Client: My target is a protein annotated as dihydroorotase, from Flavobacteriales. The site covers its hydrophobic N-terminal helix, the loop that follows and a more polar patch nearby.

The target sequence is MKNIFYVLLLLGFSMTISAQDQPKVGDELVIEKTSAQRYTYIKFPKLNILSKRGKVANYKSVYKNSVVIDEIVTKENEPTYVILKKKDGTKFFGYLAKVKANYAEAIHAGELSKVQS

The starting minibinder, with 86 residues in three helices, is PGFWAGLSRGEQELFLAMTLFMYKQANRAANLLPSREGRRLRRRMRRLVREVFRAARRGDDEPIIRAYLRMVGALARAKARIRANQ

Structure prediction before any mutation:
């Protein structure tokens, strides 16, 4: 009878969410090319805002850019969001230093990808 | 005696602490899932925790083990889902 108890404890303990599965400050990601007209989960300015700033009204300049996580925010009962900056230190669209992204949703939708070894 | 009655008080407490540990891990996993999937996981795990605790108060072995294993299964699937998005 005690063997069942020990097995259940082992199973429960093995359900740990590892550090490898969690985002960390400094993690590198890649902004993917979107098939949509805009990014949904990376919160870039809308095209009309870019146009009003005298910028080219498209997202081509961010395609395949390497970014790093600058900040991670997890609030109770809310998905984690991250603050991203370009790895090379330049600004998005020539003016925007950082952008917010809904981490899990952006990866799931194919807007961001993790850099894997 | 059966499974639950055969455990010492300390062993029963450890089992319930492991149940709560899994609930904590489920909340961590939910933060790494799309919002809809994360909300579903939180709701399911909350119900299962309550089922484990209610069945434990009754000393009712099958519901204790069944609800606990359902927690393991739900959390294992969530972990696999997180890794599949990498």
């Amino acid at each position: 009878m005690k063997n069942i108890f020990y097995v259940l404890l082992l199973l429960g303990f093995s359900m740990t969410i590892s550090a490898q599965d969690q985002p960390k400050v400094g993690d590198e990601l890649v902004i993917e090319k979107t098939s949509a007209q805009r990014y949904t989960y990376i919160k870039f300015p809308k095209l009309n805002i870019l146009s009003k700033r005298g910028k080219v009204a498209n997202y081509k300049s961010v395609y395949k850019n390497s970014v790093v996580i600058d900040e991670i925010v997890t609030k109770e009962n809310e998905p984690t969001y991250v603050i991203l900056k370009k790895k090379d230190g330049t600004k998005f669209f020539g003016y925007l230093a950082k952008v917010k992204a809904n981490y899990a949703e952006a990866i799931h939708a194919g807007e961001l990808s993790k850099v894997q070894s | 005696p059966g499974f639950w009655a055969g455990l010492s008080r300390g062993e029963q407490e450890l089992f319930l602490a492991m149940t709560l540990f899994m609930y904590k891990q489920a909340n961590r996993a939910a933060n790494l899932l799309p919002s809809r999937e994360g909300r579903r996981l939180r709701r399911r795990m909350r119900r299962l925790v309550r089922e484990v605790f209610r069945a434990a108060r009754r000393g009712d072995d099958e519901p204790i083990i069944r609800a606990y294993l359902r927690m393991v299964g739900a959390l294992a699937r969530a972990k696999a889902r997180i890794r599949a998005n990498q």

Consultant: Every structure and binding verdict here is a computed prediction, with nothing measured. Each step is compared with the parent sequence, meaning the best design so far. Residues belong to the binder unless marked as the target's.

Client: What comes of A29W, R42S and N85V?

Consultant: Predicted binding is reduced. In helix 1, A29 rests against target I17, whereas tryptophan meets target T16 and S18. Q25 and R28 also lose their hold on target I17, suggesting that the ring crowds this loop. Meanwhile, the short S42 gives up arginine's contact with target N77.

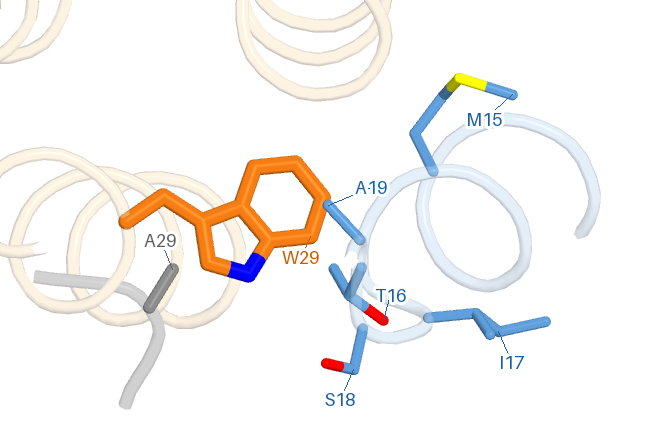
A29W beside target M15 through A19, with the old side chain gray, the new one orange and target residues blue. Each close-up shows one of several predicted models, with close polar atoms joined by dashes; the discussion ignores those that don't recur across predictions.

Client: How about F15L and Q25M, both in helix 1?

Consultant: Predicted binding is essentially unchanged, so the start remains the parent sequence. Leucine covers target F5 and L8 as phenylalanine does. M25 trades a hydrogen bond to the backbone of target I17 for packing against that residue, perhaps an even exchange.

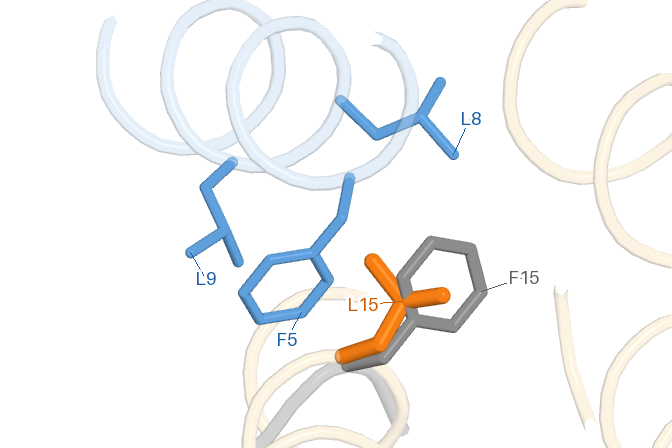
F15L with target F5, L8 and L9.

Client: And F21N, S35R and I82L?

Consultant: This step is computed to be favorable and gives the new parent sequence. R35, in helix 2, loses serine's side-chain hydrogen bond to target E105, but keeps the backbone one and reaches target P79. L82, in helix 3, adds target I17 to its contact with target D21. These gains may outweigh N21 letting go of target T16.

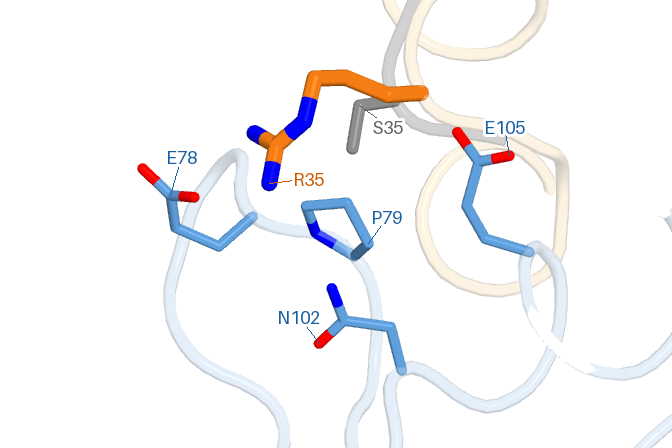
S35R with target E78, P79, N102 and E105.

Client: What happens with Q25K, L69F and A74V?

Consultant: The design is predicted to bind far worse. K25 hydrogen-bonds to the backbone of target T16 instead of I17, and A29 loses target I17 too. F69 shifts from target L8 to L11, while position 74 stays outside the interface. A disturbed fit along the loop is plausible, but no swap is isolated.

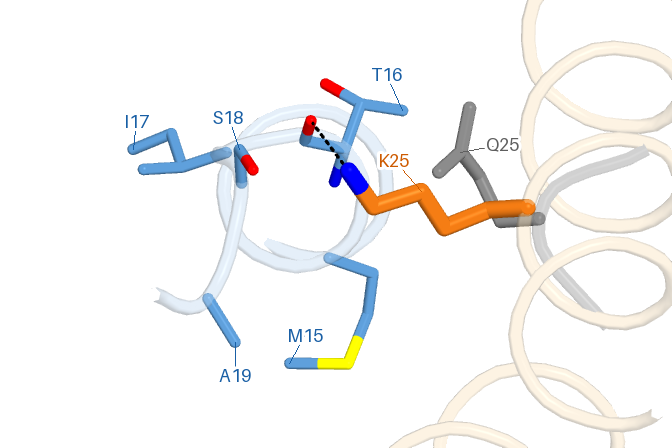
Q25K beside target M15 through A19.

Client: What do R28I and I65F do?

Consultant: They improve predicted binding, and both are carried forward. R28 only grazes target I17, but isoleucine settles against it. F65, in helix 3, keeps target L8 and adds target I4. Both put nonpolar surface against nonpolar side chains, which probably explains the gain.

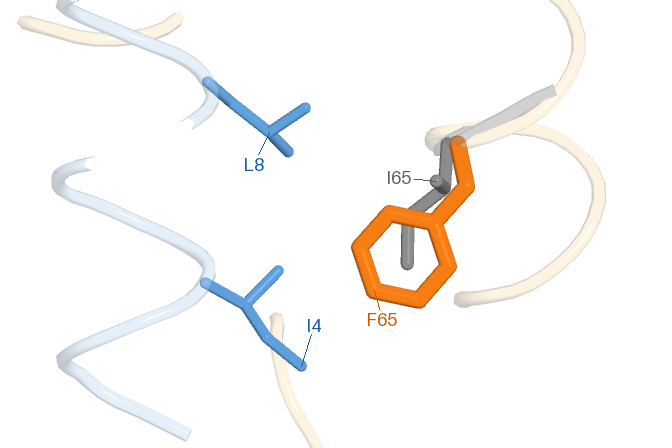
I65F with target I4 and L8.

Client: What about L7W and P34F, in the binder's loops?

Consultant: That variant is less likely to bind, by the model. W7 adds target L8, and F34 spreads from target H108 onto A104 and E105. However, F3 and F15 lose target F5, and R35 loses its backbone bond to target E105. The larger rings may displace useful neighbors.

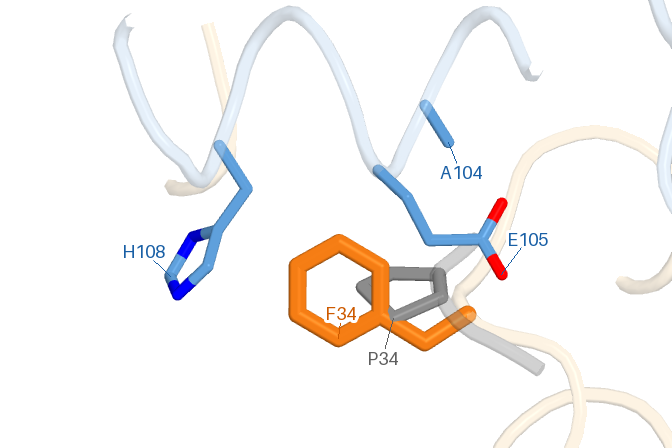
P34F with target A104, E105 and H108.

Client: Suppose the swaps are E11D, L32A and L75G.

Consultant: Predicted binding is sharply reduced. All three shorten a side chain: D11 loses the salt bridge to target K2, A32 withdraws from target Q22 and P23, and G75 scarcely reaches target M15. Glycine may also loosen helix 3.

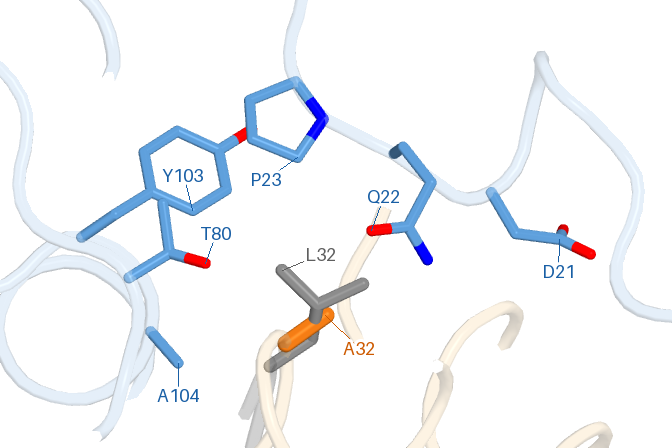
L32A with target D21, Q22, P23, T80, Y103 and A104.

Client: How do F3Y, N31I and K79R fare?

Consultant: They are computed to be strongly unfavorable. F3 nestles among target M1, I4, F5 and L8. Tyrosine forms hydrogen bonds to the target backbone but retains packing only with target F5. Since I31 and R79 preserve the earlier contacts, lost hydrophobic packing around position 3 is a reasonable suspect.

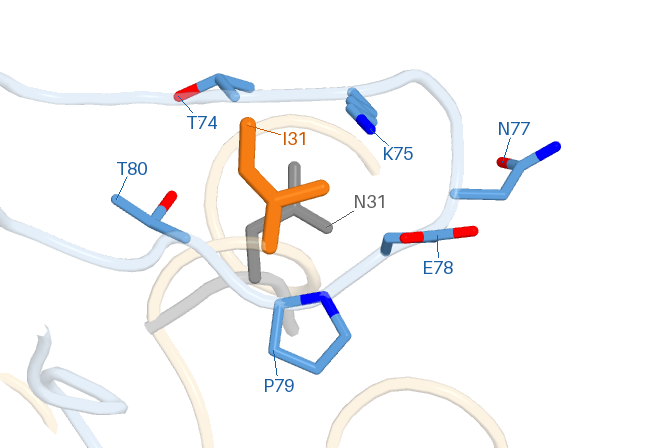
N31I with target T74, K75 and N77 through T80.

Client: And E11F, R83I and Q86E?

Consultant: This combination is predicted to bind worse. It removes the salt bridges from E11 to target K2 and from R83 to target D21. F11 lies against target F5 and Y6, which apparently does not compensate, and E86 finds no lasting partner.

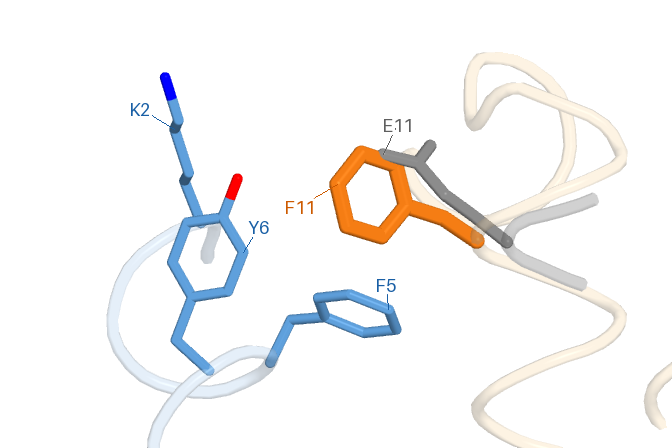
E11F with target K2, F5 and Y6.

Client: What follows from E13R and V52I?

Consultant: Predicted binding stays about level, and neither swap is kept. These positions, in helices 1 and 2, make no steady contact with the target before or after, which may be why even a charge reversal is tolerated.

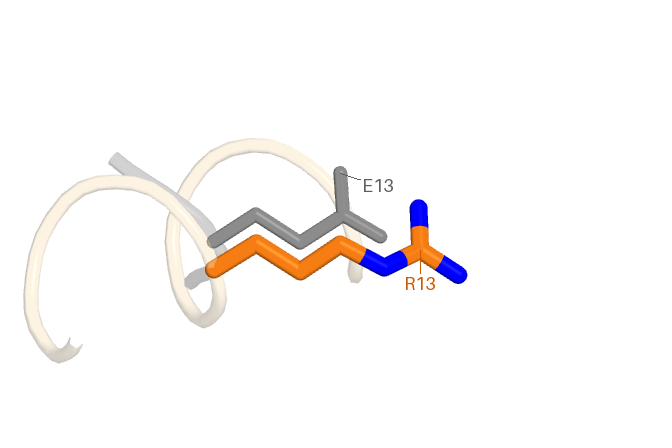
E13R, with no target residue near enough to draw.

Client: What about N31Y, R35L and V72D?

Consultant: By the model, the result is much less likely to bind. Y31 and L35 keep their backbone hydrogen bonds. In helix 3, however, V72 sits against target L11 and M15, and aspartate hardly engages them. Placing a charge on this greasy surface is probably costly, and M22 and L69 lose packing there too.

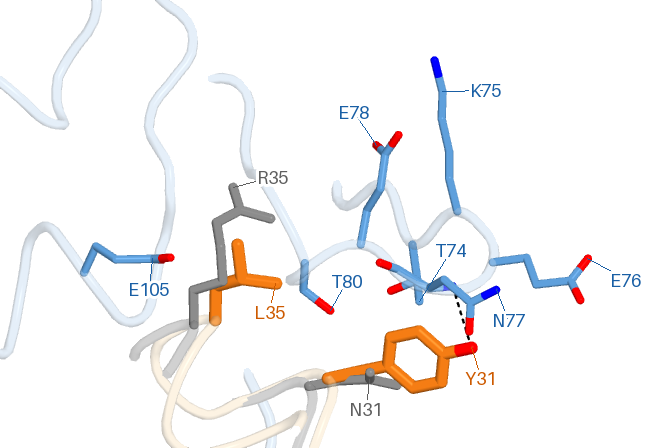
N31Y and R35L with target T74 through E78, T80 and E105.

Client: How does L69F do when paired with Y23E?

Consultant: Predicted binding is roughly unchanged, so the parent sequence stands. F69 now touches both target L8 and L11, though M22 and K79 lose target M15. Position 23 stays off the interface. This suggests that L69F alone does not explain the large drop in the step containing Q25K.

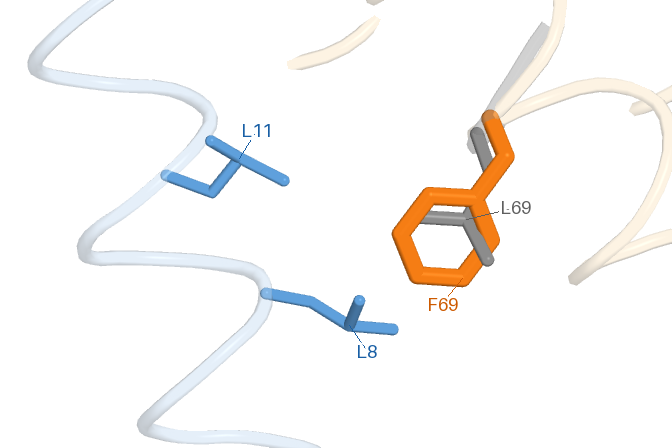
L69F with target L8 and L11.

Client: And F3Y together with D61G and V72F?

Consultant: That design is predicted to bind much worse. Y3 keeps more packing this time but again loses target L8, and F65 again loses target I4. F72 has the same partners as valine, and position 61 has none. Crowding by the ring or a helix weakened by glycine could contribute, but the contacts do not settle it.

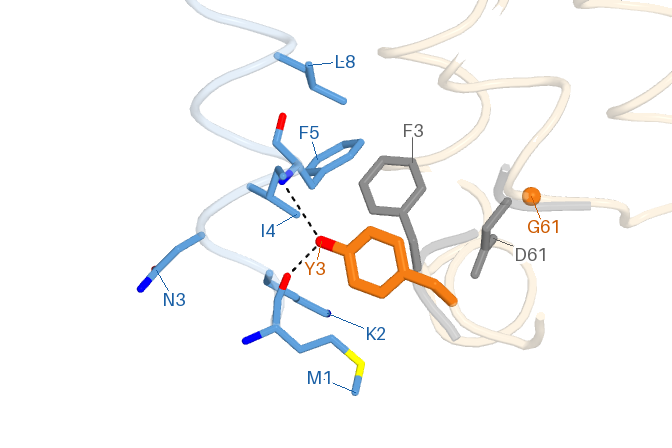
F3Y and D61G with target M1 through F5 and L8.

Client: What is the effect of L33M, R35V and R42Y?

Consultant: The step is computed to be unfavorable. M33 still only brushes target A104, V35 retains target P79 and E105, and Y42 adds a hydrogen bond to target N77. These contacts leave the decline unexplained.

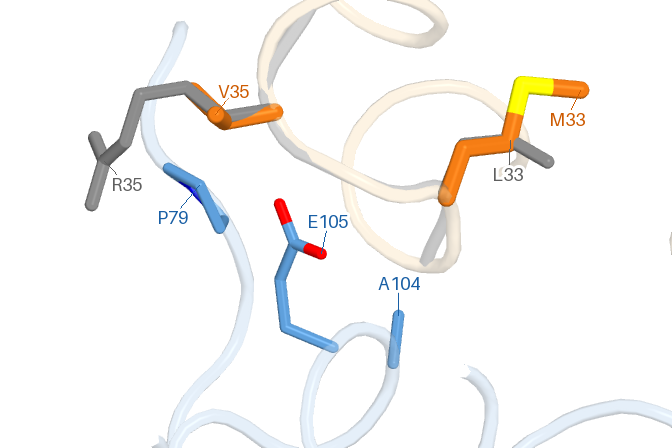
R35V and L33M with target P79, A104 and E105.

Client: What about N31Q with R35S, which restores the original serine?

Consultant: Predicted binding is reduced. Q31 keeps its backbone pairing with target T80 and adds a bond to the backbone of target K75. S35 regains its side-chain bond to target E105 but gives up target P79, hinting that arginine's packing is worth more.

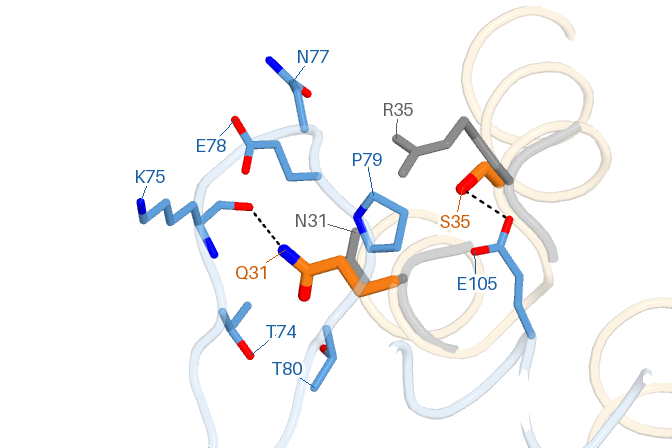
N31Q and R35S with target T74, K75, N77 through T80 and E105.

Client: How do Q25L, Y68E and Q86M turn out?

Consultant: They leave the design far less likely to bind, by the model. Y68 both leans on target L8 and hydrogen-bonds to its backbone, while glutamate does neither and brings charge near the hydrophobic helix. L25 gains packing but forfeits the bond to target I17. New contacts from M86 to target Q20 and Q116 apparently cannot offset these losses.

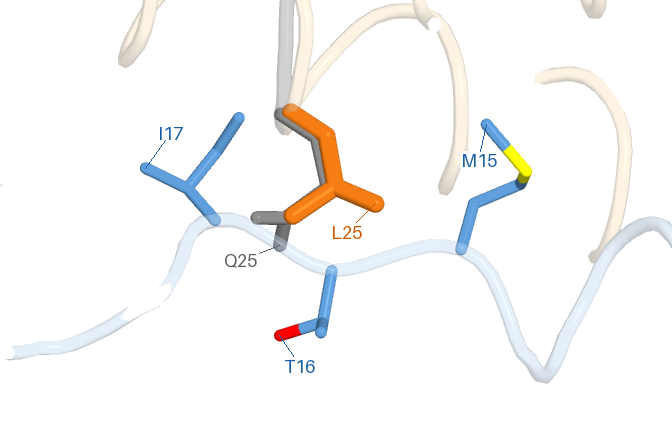
Q25L with target M15, T16 and I17.

Client: And G6W, N27Y and R83Y?

Consultant: Predicted binding is greatly reduced. Y83 replaces the salt bridge to target D21 with a hydrogen bond and packing. W6 reaches target M1 and K2, but F3 and F65 lose target I4, and Y27 merely skims target N77. Both the lost charge pair and the rearranged aromatic cluster may matter.

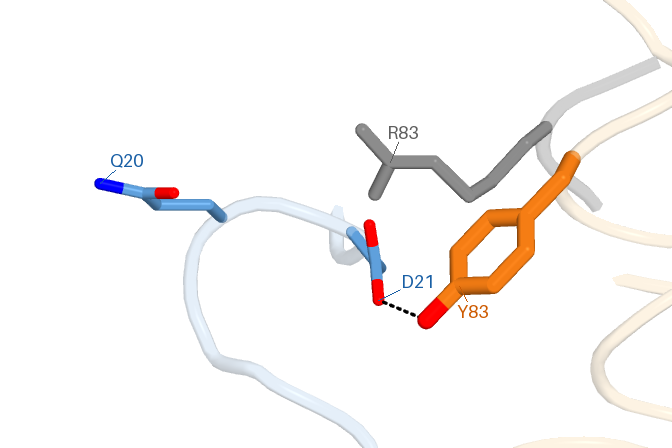
R83Y with target Q20 and D21.

Client: What do T19V, N27E and N31Q do in helix 1?

Consultant: The design is predicted to bind better and becomes the parent sequence. Where N27 hardly meets target N77, E27 hydrogen-bonds to its backbone and lies against target E76. Q31 retains target T74 and the backbone pairing with target T80, while V19 has no steady partner. Glutamate's longer reach is a plausible cause, though the swaps are not separated.

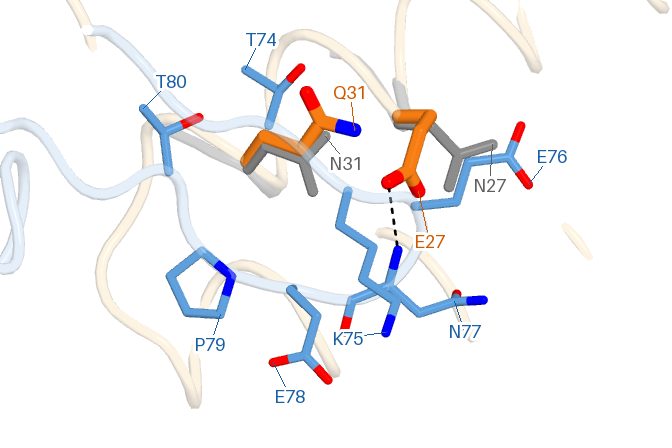
N31Q and N27E beside target T74 through T80.

Client: What about M18S, Q25N and V72P?

Consultant: There is little change in predicted binding, and the swaps are not adopted. S18 loses target L9 but keeps target G12 and F13. N25 bonds to the backbones of target M15 and I17, and P72 touches target L11 as well as M15. These gains may balance the losses, despite proline's tendency to disturb helices.

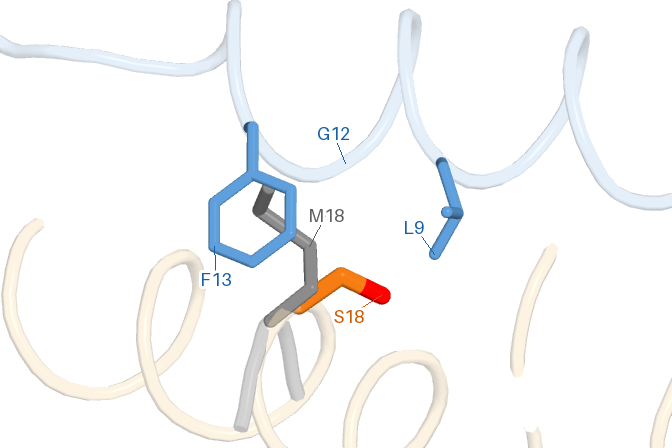
M18S with target L9, G12 and F13.

Client: Which design comes out best overall?

Consultant: The one carrying T19V, F21N, N27E, R28I, N31Q, S35R, I65F and I82L. It is predicted to bind far better than the start, with a confidently modeled interface.

Its sequence is PGFWAGLSRGEQELFLAMVLNMYKQAEIAAQLLPRREGRRLRRRMRRLVREVFRAARRGDDEPIFRAYLRMVGALARAKARLRANQ

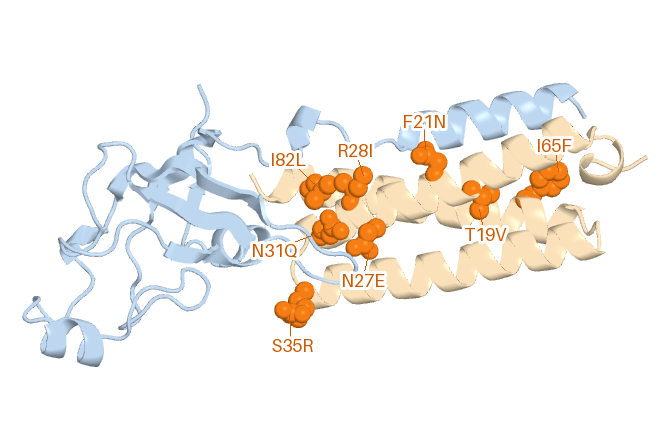
The final complex, with the target pale blue, the binder pale orange and side chains that differ from the start as orange spheres.

Client: So what does this target want from a binder?

Consultant: Along the target's N-terminal helix, the predictions favor a hydrophobic face: F3, F15, F65 and Y68 around target I4, F5 and L8, then V72 and L75 at target M15. They also favor aliphatic side chains around target I17, supplied by I28, a small A29 and L82, with L32 against target Q22 and P23. Position 25 accepts glutamine, asparagine or methionine in the combinations tried.

At the polar edges, the favored pattern pairs E11 with target K2 and R83 with target D21, while E27, Q31 and R35 provide packing and backbone hydrogen bonds around the target's T74 to T80 loop and E105.

Because the swaps come in groups, individual blame is tentative. Still, the predictions argue against acidic residues at 68 or 72, tyrosine at 3, trimming the leucines at 32 and 75, giving up the charged pairs, and adding bulky rings that gain contacts at their neighbors' expense.